Client: The target is the signal recognition particle 9 kDa protein from Aphidomorpha: MYLKTWKEFETASYNLLLKDPTRVRCTMKYCHSESTVQLKVTDNITCLQFKTTDIQYVKKIEVFYATIMKQITSSEL

The starting antibody Fv, numbered sequentially along each chain, is: VH: QVQLVQSGAEVKKPGASVKVSCKAFGYTFTDYYIHWVRQAPGQGLEWVGWIYIDDGETNYAQKFQGRVTMTRDTSISTAYMELSRLRSDDTAVYYCARSDGILFPIDIWGQGTMVTVSS VL: DIQMTQSPSSVSASVGDRVTIACRASESVGVFLNWYQQRPGKAPQLLIYAAYSLHSGVPSRFSGSGSGTDFTLTINSLQPEDFATYYCQQHKNYPYTFGGGTKLEIK

Here is the predicted structure of the unmutated complex.
């Protein structure tokens, strides 16, 4: 499911993490042909996606991805 | 360049209301959350709540639910916090502060607004 | 509410010293923990986010560590400008809560 706004995507992703961080996976993909960055967060039931060509979001996406991955890995310890 | 500028100090009597303003400069106001955080004299920091500027959604700490209202006016890039039924223990510096999202830290703070409640 | 407990409440140290400040959460906050510096008479400023990531422009002598319930802020080679109060803050659960602060005094 592609979410239209960053807020919707972030809020839904946060709620998946609260529910069960051990089930959450996050991937980031760059599509050269469209110059888009795509972000996916899933728990194998809900699949959340966000994509953008806006350069101002690239830094935000990088920080988001790093934070999510830190949370996922720390919850397994 | 990026900054939040707050309204001036307020002196109020118990039972009154106060409305503090927070004007944003140098960034796209609607893309961010504005938090309100207070600090009583000589004390630590206490989170009051946030507003998401684009849609006006709010989240208040339960302690303030029913007494606090957070609003914004996007045409002048200004957020507001109104606190009603003031008590002497509401005396504090009130900060507005920005974050990129709920998973993000608060990164920019206003200068603070002293609100004094005394009879 | 998640209670955040900082220790010590104050510390006195010399320029060049290494200082460690602890923060403990009453329940796990994962890595949703930030550190702020507040100089006297000023607003707080972000130092560390996501438990151990340095905010842009923060000197490398600052570092954070920990996850879950136990967190540490370390200042290596203390400088005169580091005189301030330091707060940890969790944003995993509402309400967001801060530690009680650690006042750092430079001898």

Consultant: All structures and binding effects discussed here are predicted, not measured.

Client: How would you characterise the impact of heavy I102->N / light V31->H on the bound state?

Consultant: It is predicted to be greatly destabilised. Heavy I102 rests against target E10 and Y14, and light V31 against target K70 and Q71, each adding a backbone hydrogen bond. The mutant has no reliable pose. Polar replacements may spoil this packing, but neither mutation can be blamed alone.

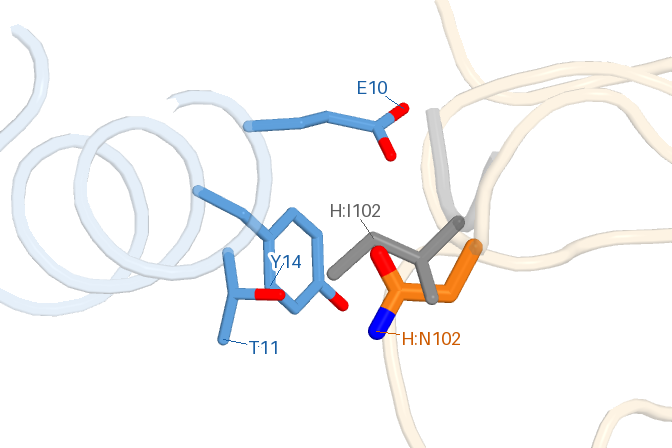
Heavy I102->N is overlaid on the earlier pose by target E10, T11 and Y14, with the old side chain gray, the new orange and target residues blue. Dashes in these pictures mark polar contacts in a single prediction; a bond that most other predictions lack is treated as absent in the text.

Client: Is the antibody a worse binder after light Y49->L?

Consultant: Yes, it is predicted to bind worse than the start. This framework tyrosine touches target V63, and with leucine the complex is uncertain. Perhaps leucine lacks the ring's reach.

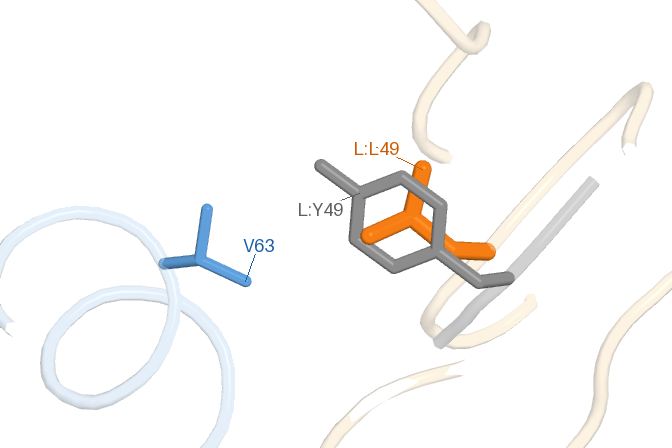
Light Y49->L is shown with target V63.

Client: How does heavy L103->K stack up against the best design so far?

Consultant: Far behind in predicted binding. Heavy L103, in CDR-H3, nestles among target E10, Y14 and F64, its backbone hydrogen-bonded to E10. No dependable pose emerges with lysine. Burying a charge beside aromatic rings is probably costly, even with a glutamate nearby.

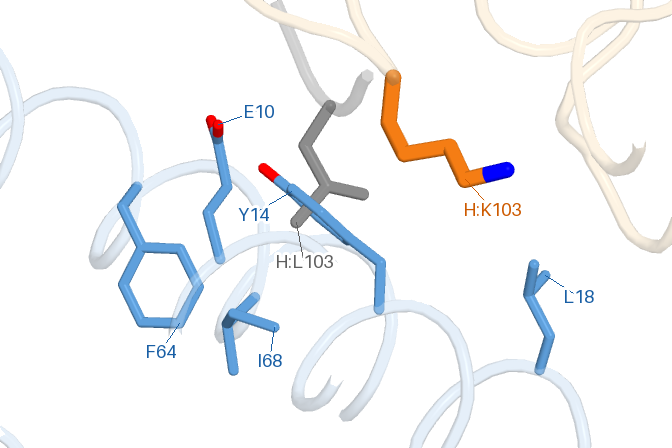
Heavy L103->K is shown with target E10, Y14, L18, F64 and I68.

Client: What does heavy F104->R / light N93->G do to the bound state?

Consultant: It sharply destabilises the modelled complex. Heavy F104 spans target W6, E10, K60, V63 and F64, while light N93 only grazes target Y14 and L18. The new contacts are uncertain. Arginine may suit this largely hydrophobic patch poorly, or glycine may loosen CDR-L3; the effects cannot be separated.

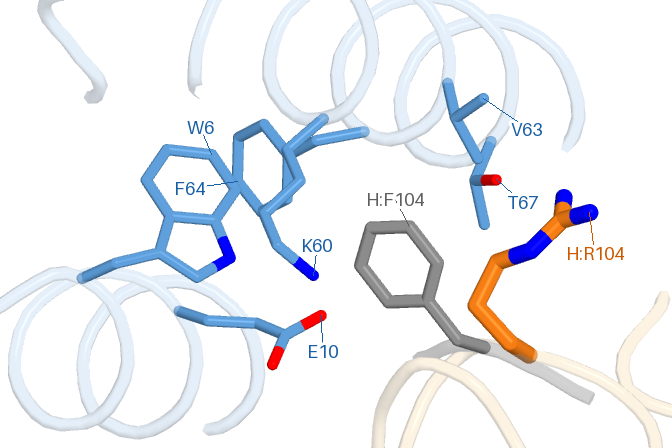
Heavy F104->R is shown with target W6, E10, K60, V63 and F64.

Client: Does light Y49->M make a worse binder?

Consultant: Yes, computed binding is weaker than the start's, and the pose is unreliable. Since neither methionine nor leucine replaces tyrosine well beside target V63, hydrophobicity alone seems insufficient.

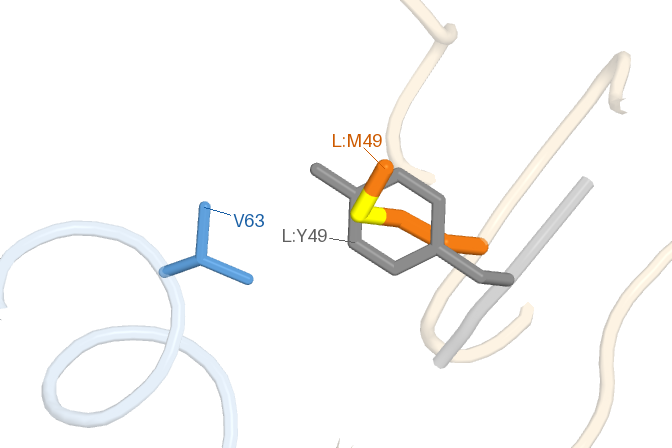
Light Y49->M is shown with target V63.

Client: Where does heavy F104->M stand against the best design so far?

Consultant: Roughly level in the predictions, so it is not kept. Methionine still meets target K60 and V63 but loses W6, E10 and F64, and heavy I102 stops packing against target E10. The ring's broad contacts apparently bring little net benefit.

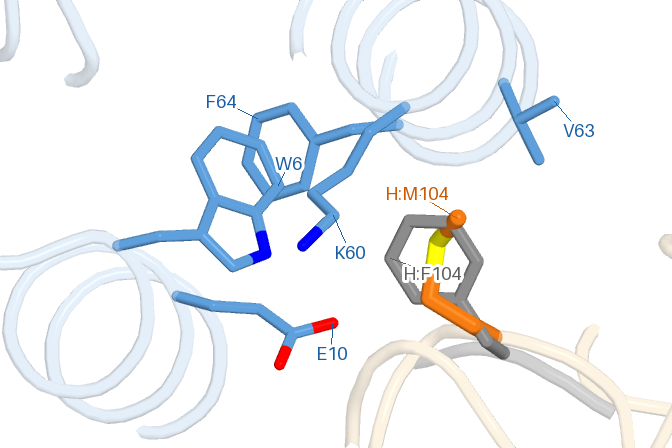
Heavy F104->M is shown with target W6, E10, K60, V63 and F64.

Client: How does heavy E57->Q affect the bound state?

Consultant: It is predicted to be destabilised. Heavy E57, in CDR-H2, forms a salt bridge with target K7. The mutant cannot be placed confidently, but glutamine is similar in size and neutral, which suggests the charge matters.

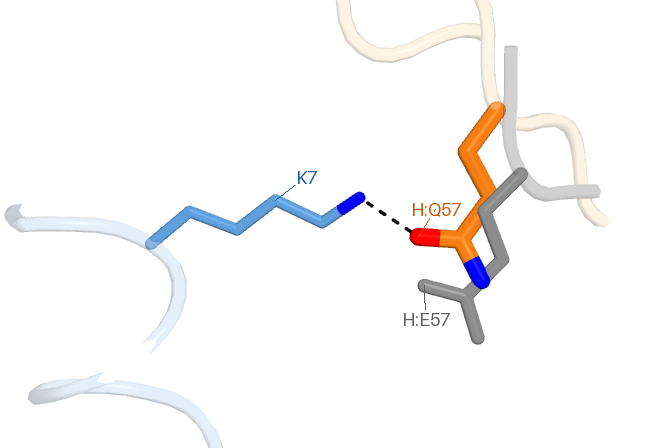
Heavy E57->Q is shown with target K7.

Client: Is binding worse after light V31->A / light S53->I?

Consultant: No, it is expected to be about the same, so the start stays. Light A31 keeps its packing and backbone hydrogen bond with target Q71 but loses K70. Light I53 trades a hydrogen bond to target K70 for packing against A66 and K70, and light A50 also meets that lysine. Gains and losses may cancel.

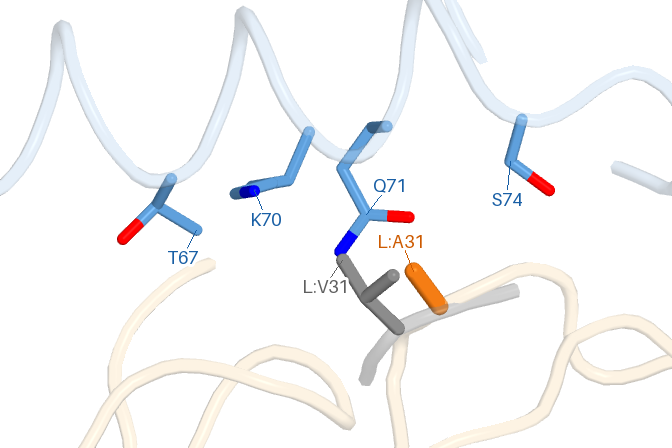
Light V31->A is shown with target T67, K70, Q71 and S74.

Client: How does heavy F104->S compare with the best design so far?

Consultant: Ahead in predicted binding, and it is carried forward. Serine gives up the ring's packing and merely brushes target E10 and V63. However, heavy D100 gains a backbone hydrogen bond to target K60, and light F32 reaches target L17. A small residue may let the surrounding loops settle better.

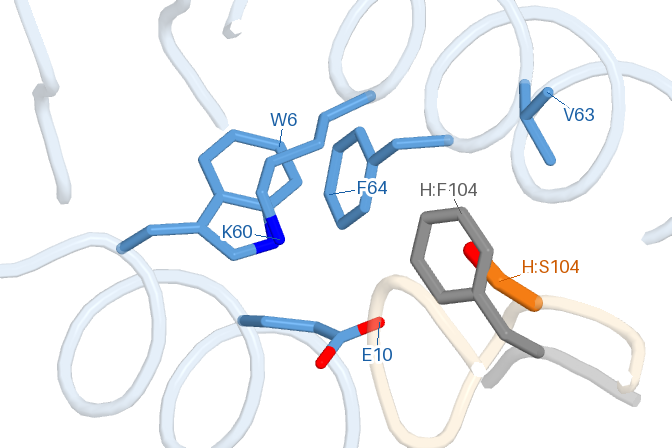
Heavy F104->S is shown with target W6, E10, K60, V63 and F64.

Client: On that background, what is the impact of heavy L103->Y?

Consultant: The modelled bound state is strongly destabilised, with no trustworthy pose. The space leucine fills between target E10, Y14 and F64 probably cannot take a rigid ring with a polar tip.

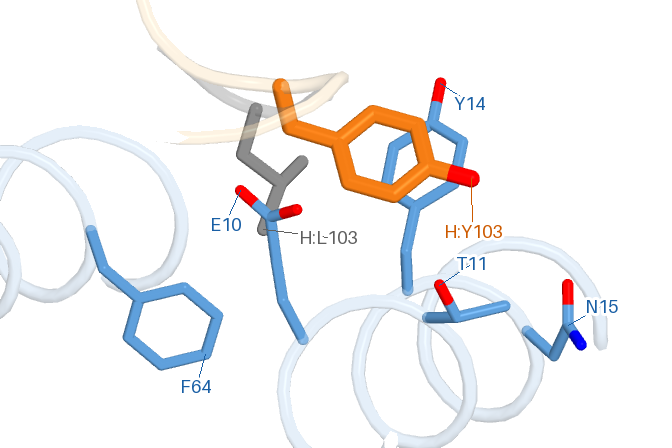
Heavy L103->Y is shown with target E10, T11, Y14, N15 and F64.

Client: Does heavy E57->Y bind worse than the best design so far?

Consultant: Yes, far worse by prediction. Tyrosine cannot form the salt bridge to target K7, and its placement is unclear. As with glutamine, lost charge is a likely cause, perhaps compounded here by bulk.

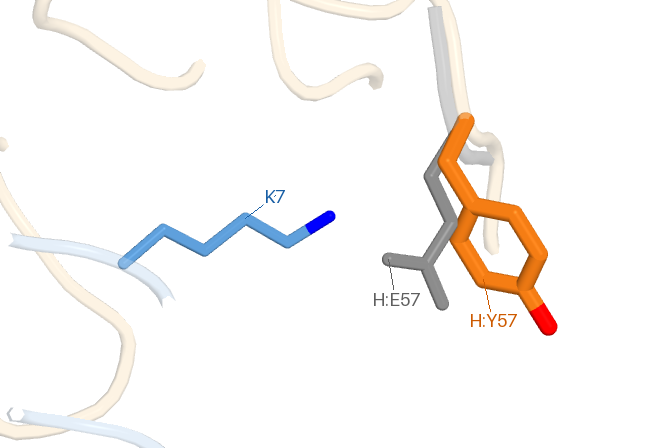
Heavy E57->Y is overlaid on the earlier pose by target K7.

Client: How does heavy T28->L stack up?

Consultant: About level in computed binding, and it is not kept. A backbone hydrogen bond from this CDR-H1 position to target Q56 gives way to a glancing contact, so that bond seems to contribute little.

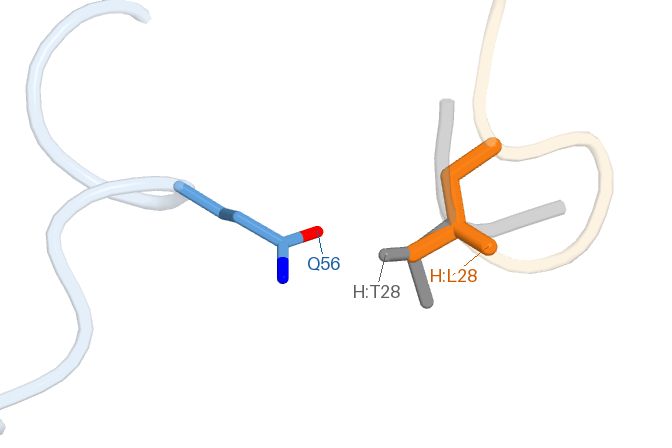
Heavy T28->L is shown with target Q56.

Client: How would you describe the bound state after heavy Y52->H / heavy G101->Y?

Consultant: Greatly destabilised, the predictions say. Heavy Y52 lies against target K7, while heavy G101 scarcely reaches target E10. The mutant's pose is unresolved. Histidine may pack less well, or tyrosine may crowd CDR-H3, but neither mutation is tested alone.

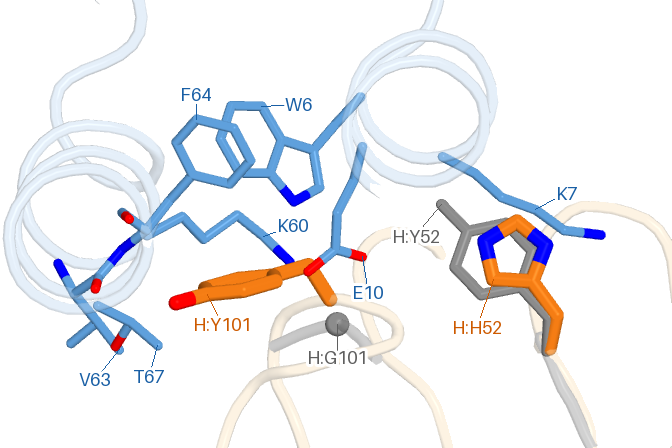
Heavy Y52->H / heavy G101->Y is overlaid on the earlier pose by target residues including W6, K7, E10 and K60.

Client: Is it a worse binder after light S53->A?

Consultant: No, it is predicted to bind better, and the mutation joins heavy F104->S. The CDR-L2 serine's hydrogen bond to target K70 disappears, and alanine makes no lasting contact. The contacts do not explain this gain.

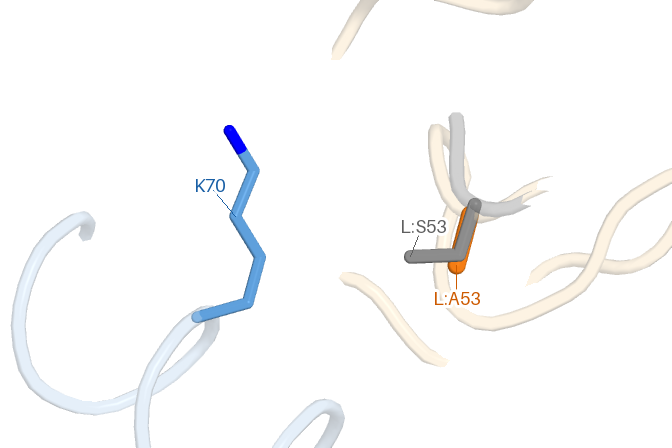
Light S53->A is shown with target K70.

Client: How does heavy L103->M / light Y52->D fare against the best design so far?

Consultant: Ahead in predicted binding, and both are kept. Methionine retains leucine's contacts and extends to target I68, plausibly because it is flexible and nonpolar. Light D52 still lies against target K70 and adds a salt bridge to it. Light A50 also gains contact with that lysine, while heavy Y32 loses target K60. Either mutation, or both, could be responsible.

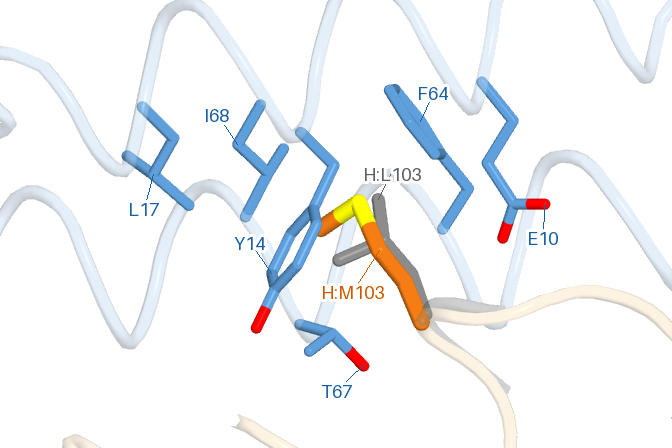
Heavy L103->M is shown with target E10, Y14, L17, F64, T67 and I68.

Client: Which design is best overall?

Consultant: The one carrying heavy L103->M / heavy F104->S / light Y52->D / light S53->A. It has a confidently modelled interface and is predicted to bind far better than the start: VH: QVQLVQSGAEVKKPGASVKVSCKAFGYTFTDYYIHWVRQAPGQGLEWVGWIYIDDGETNYAQKFQGRVTMTRDTSISTAYMELSRLRSDDTAVYYCARSDGIMSPIDIWGQGTMVTVSS VL: DIQMTQSPSSVSASVGDRVTIACRASESVGVFLNWYQQRPGKAPQLLIYAADALHSGVPSRFSGSGSGTDFTLTINSLQPEDFATYYCQQHKNYPYTFGGGTKLEIK

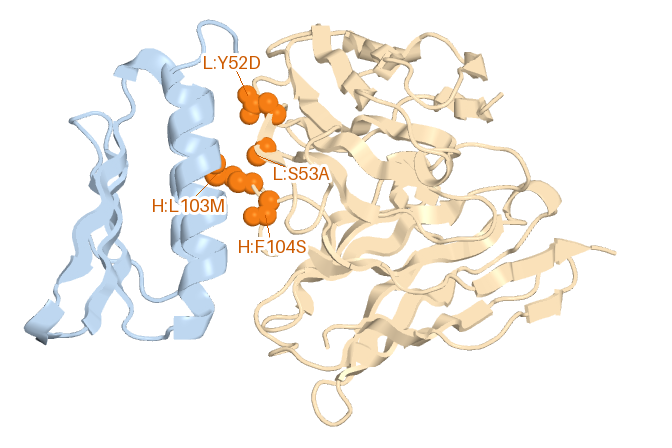
The final complex shows the target in pale blue and the binder in pale orange, with side chains that differ from the start as orange spheres.

Client: What does this target want from a binder?

Consultant: On this mostly helical surface, the predictions favor nonpolar, nonaromatic side chains near target E10, Y14 and F64: isoleucine at heavy 102 and leucine or methionine at heavy 103, both backbones bonding to target E10. They also favor acids facing lysines. Heavy D55 and E57 pair with target K7, and light D52 with target K70, though only heavy E57 is tested alone.

Small residues are preferred at heavy 104 and light 53, and tyrosine at light 49 beside target V63. Heavy Y52 and light V31, F32 and K92 supply further packing, with their individual worth unknown.

The predictions argue against lysine or tyrosine at heavy 103, removing the charge at heavy 57, and aliphatic replacements at light 49. They also caution against judging a side chain by how much it touches: serine at heavy 104 contacts little yet outranks phenylalanine.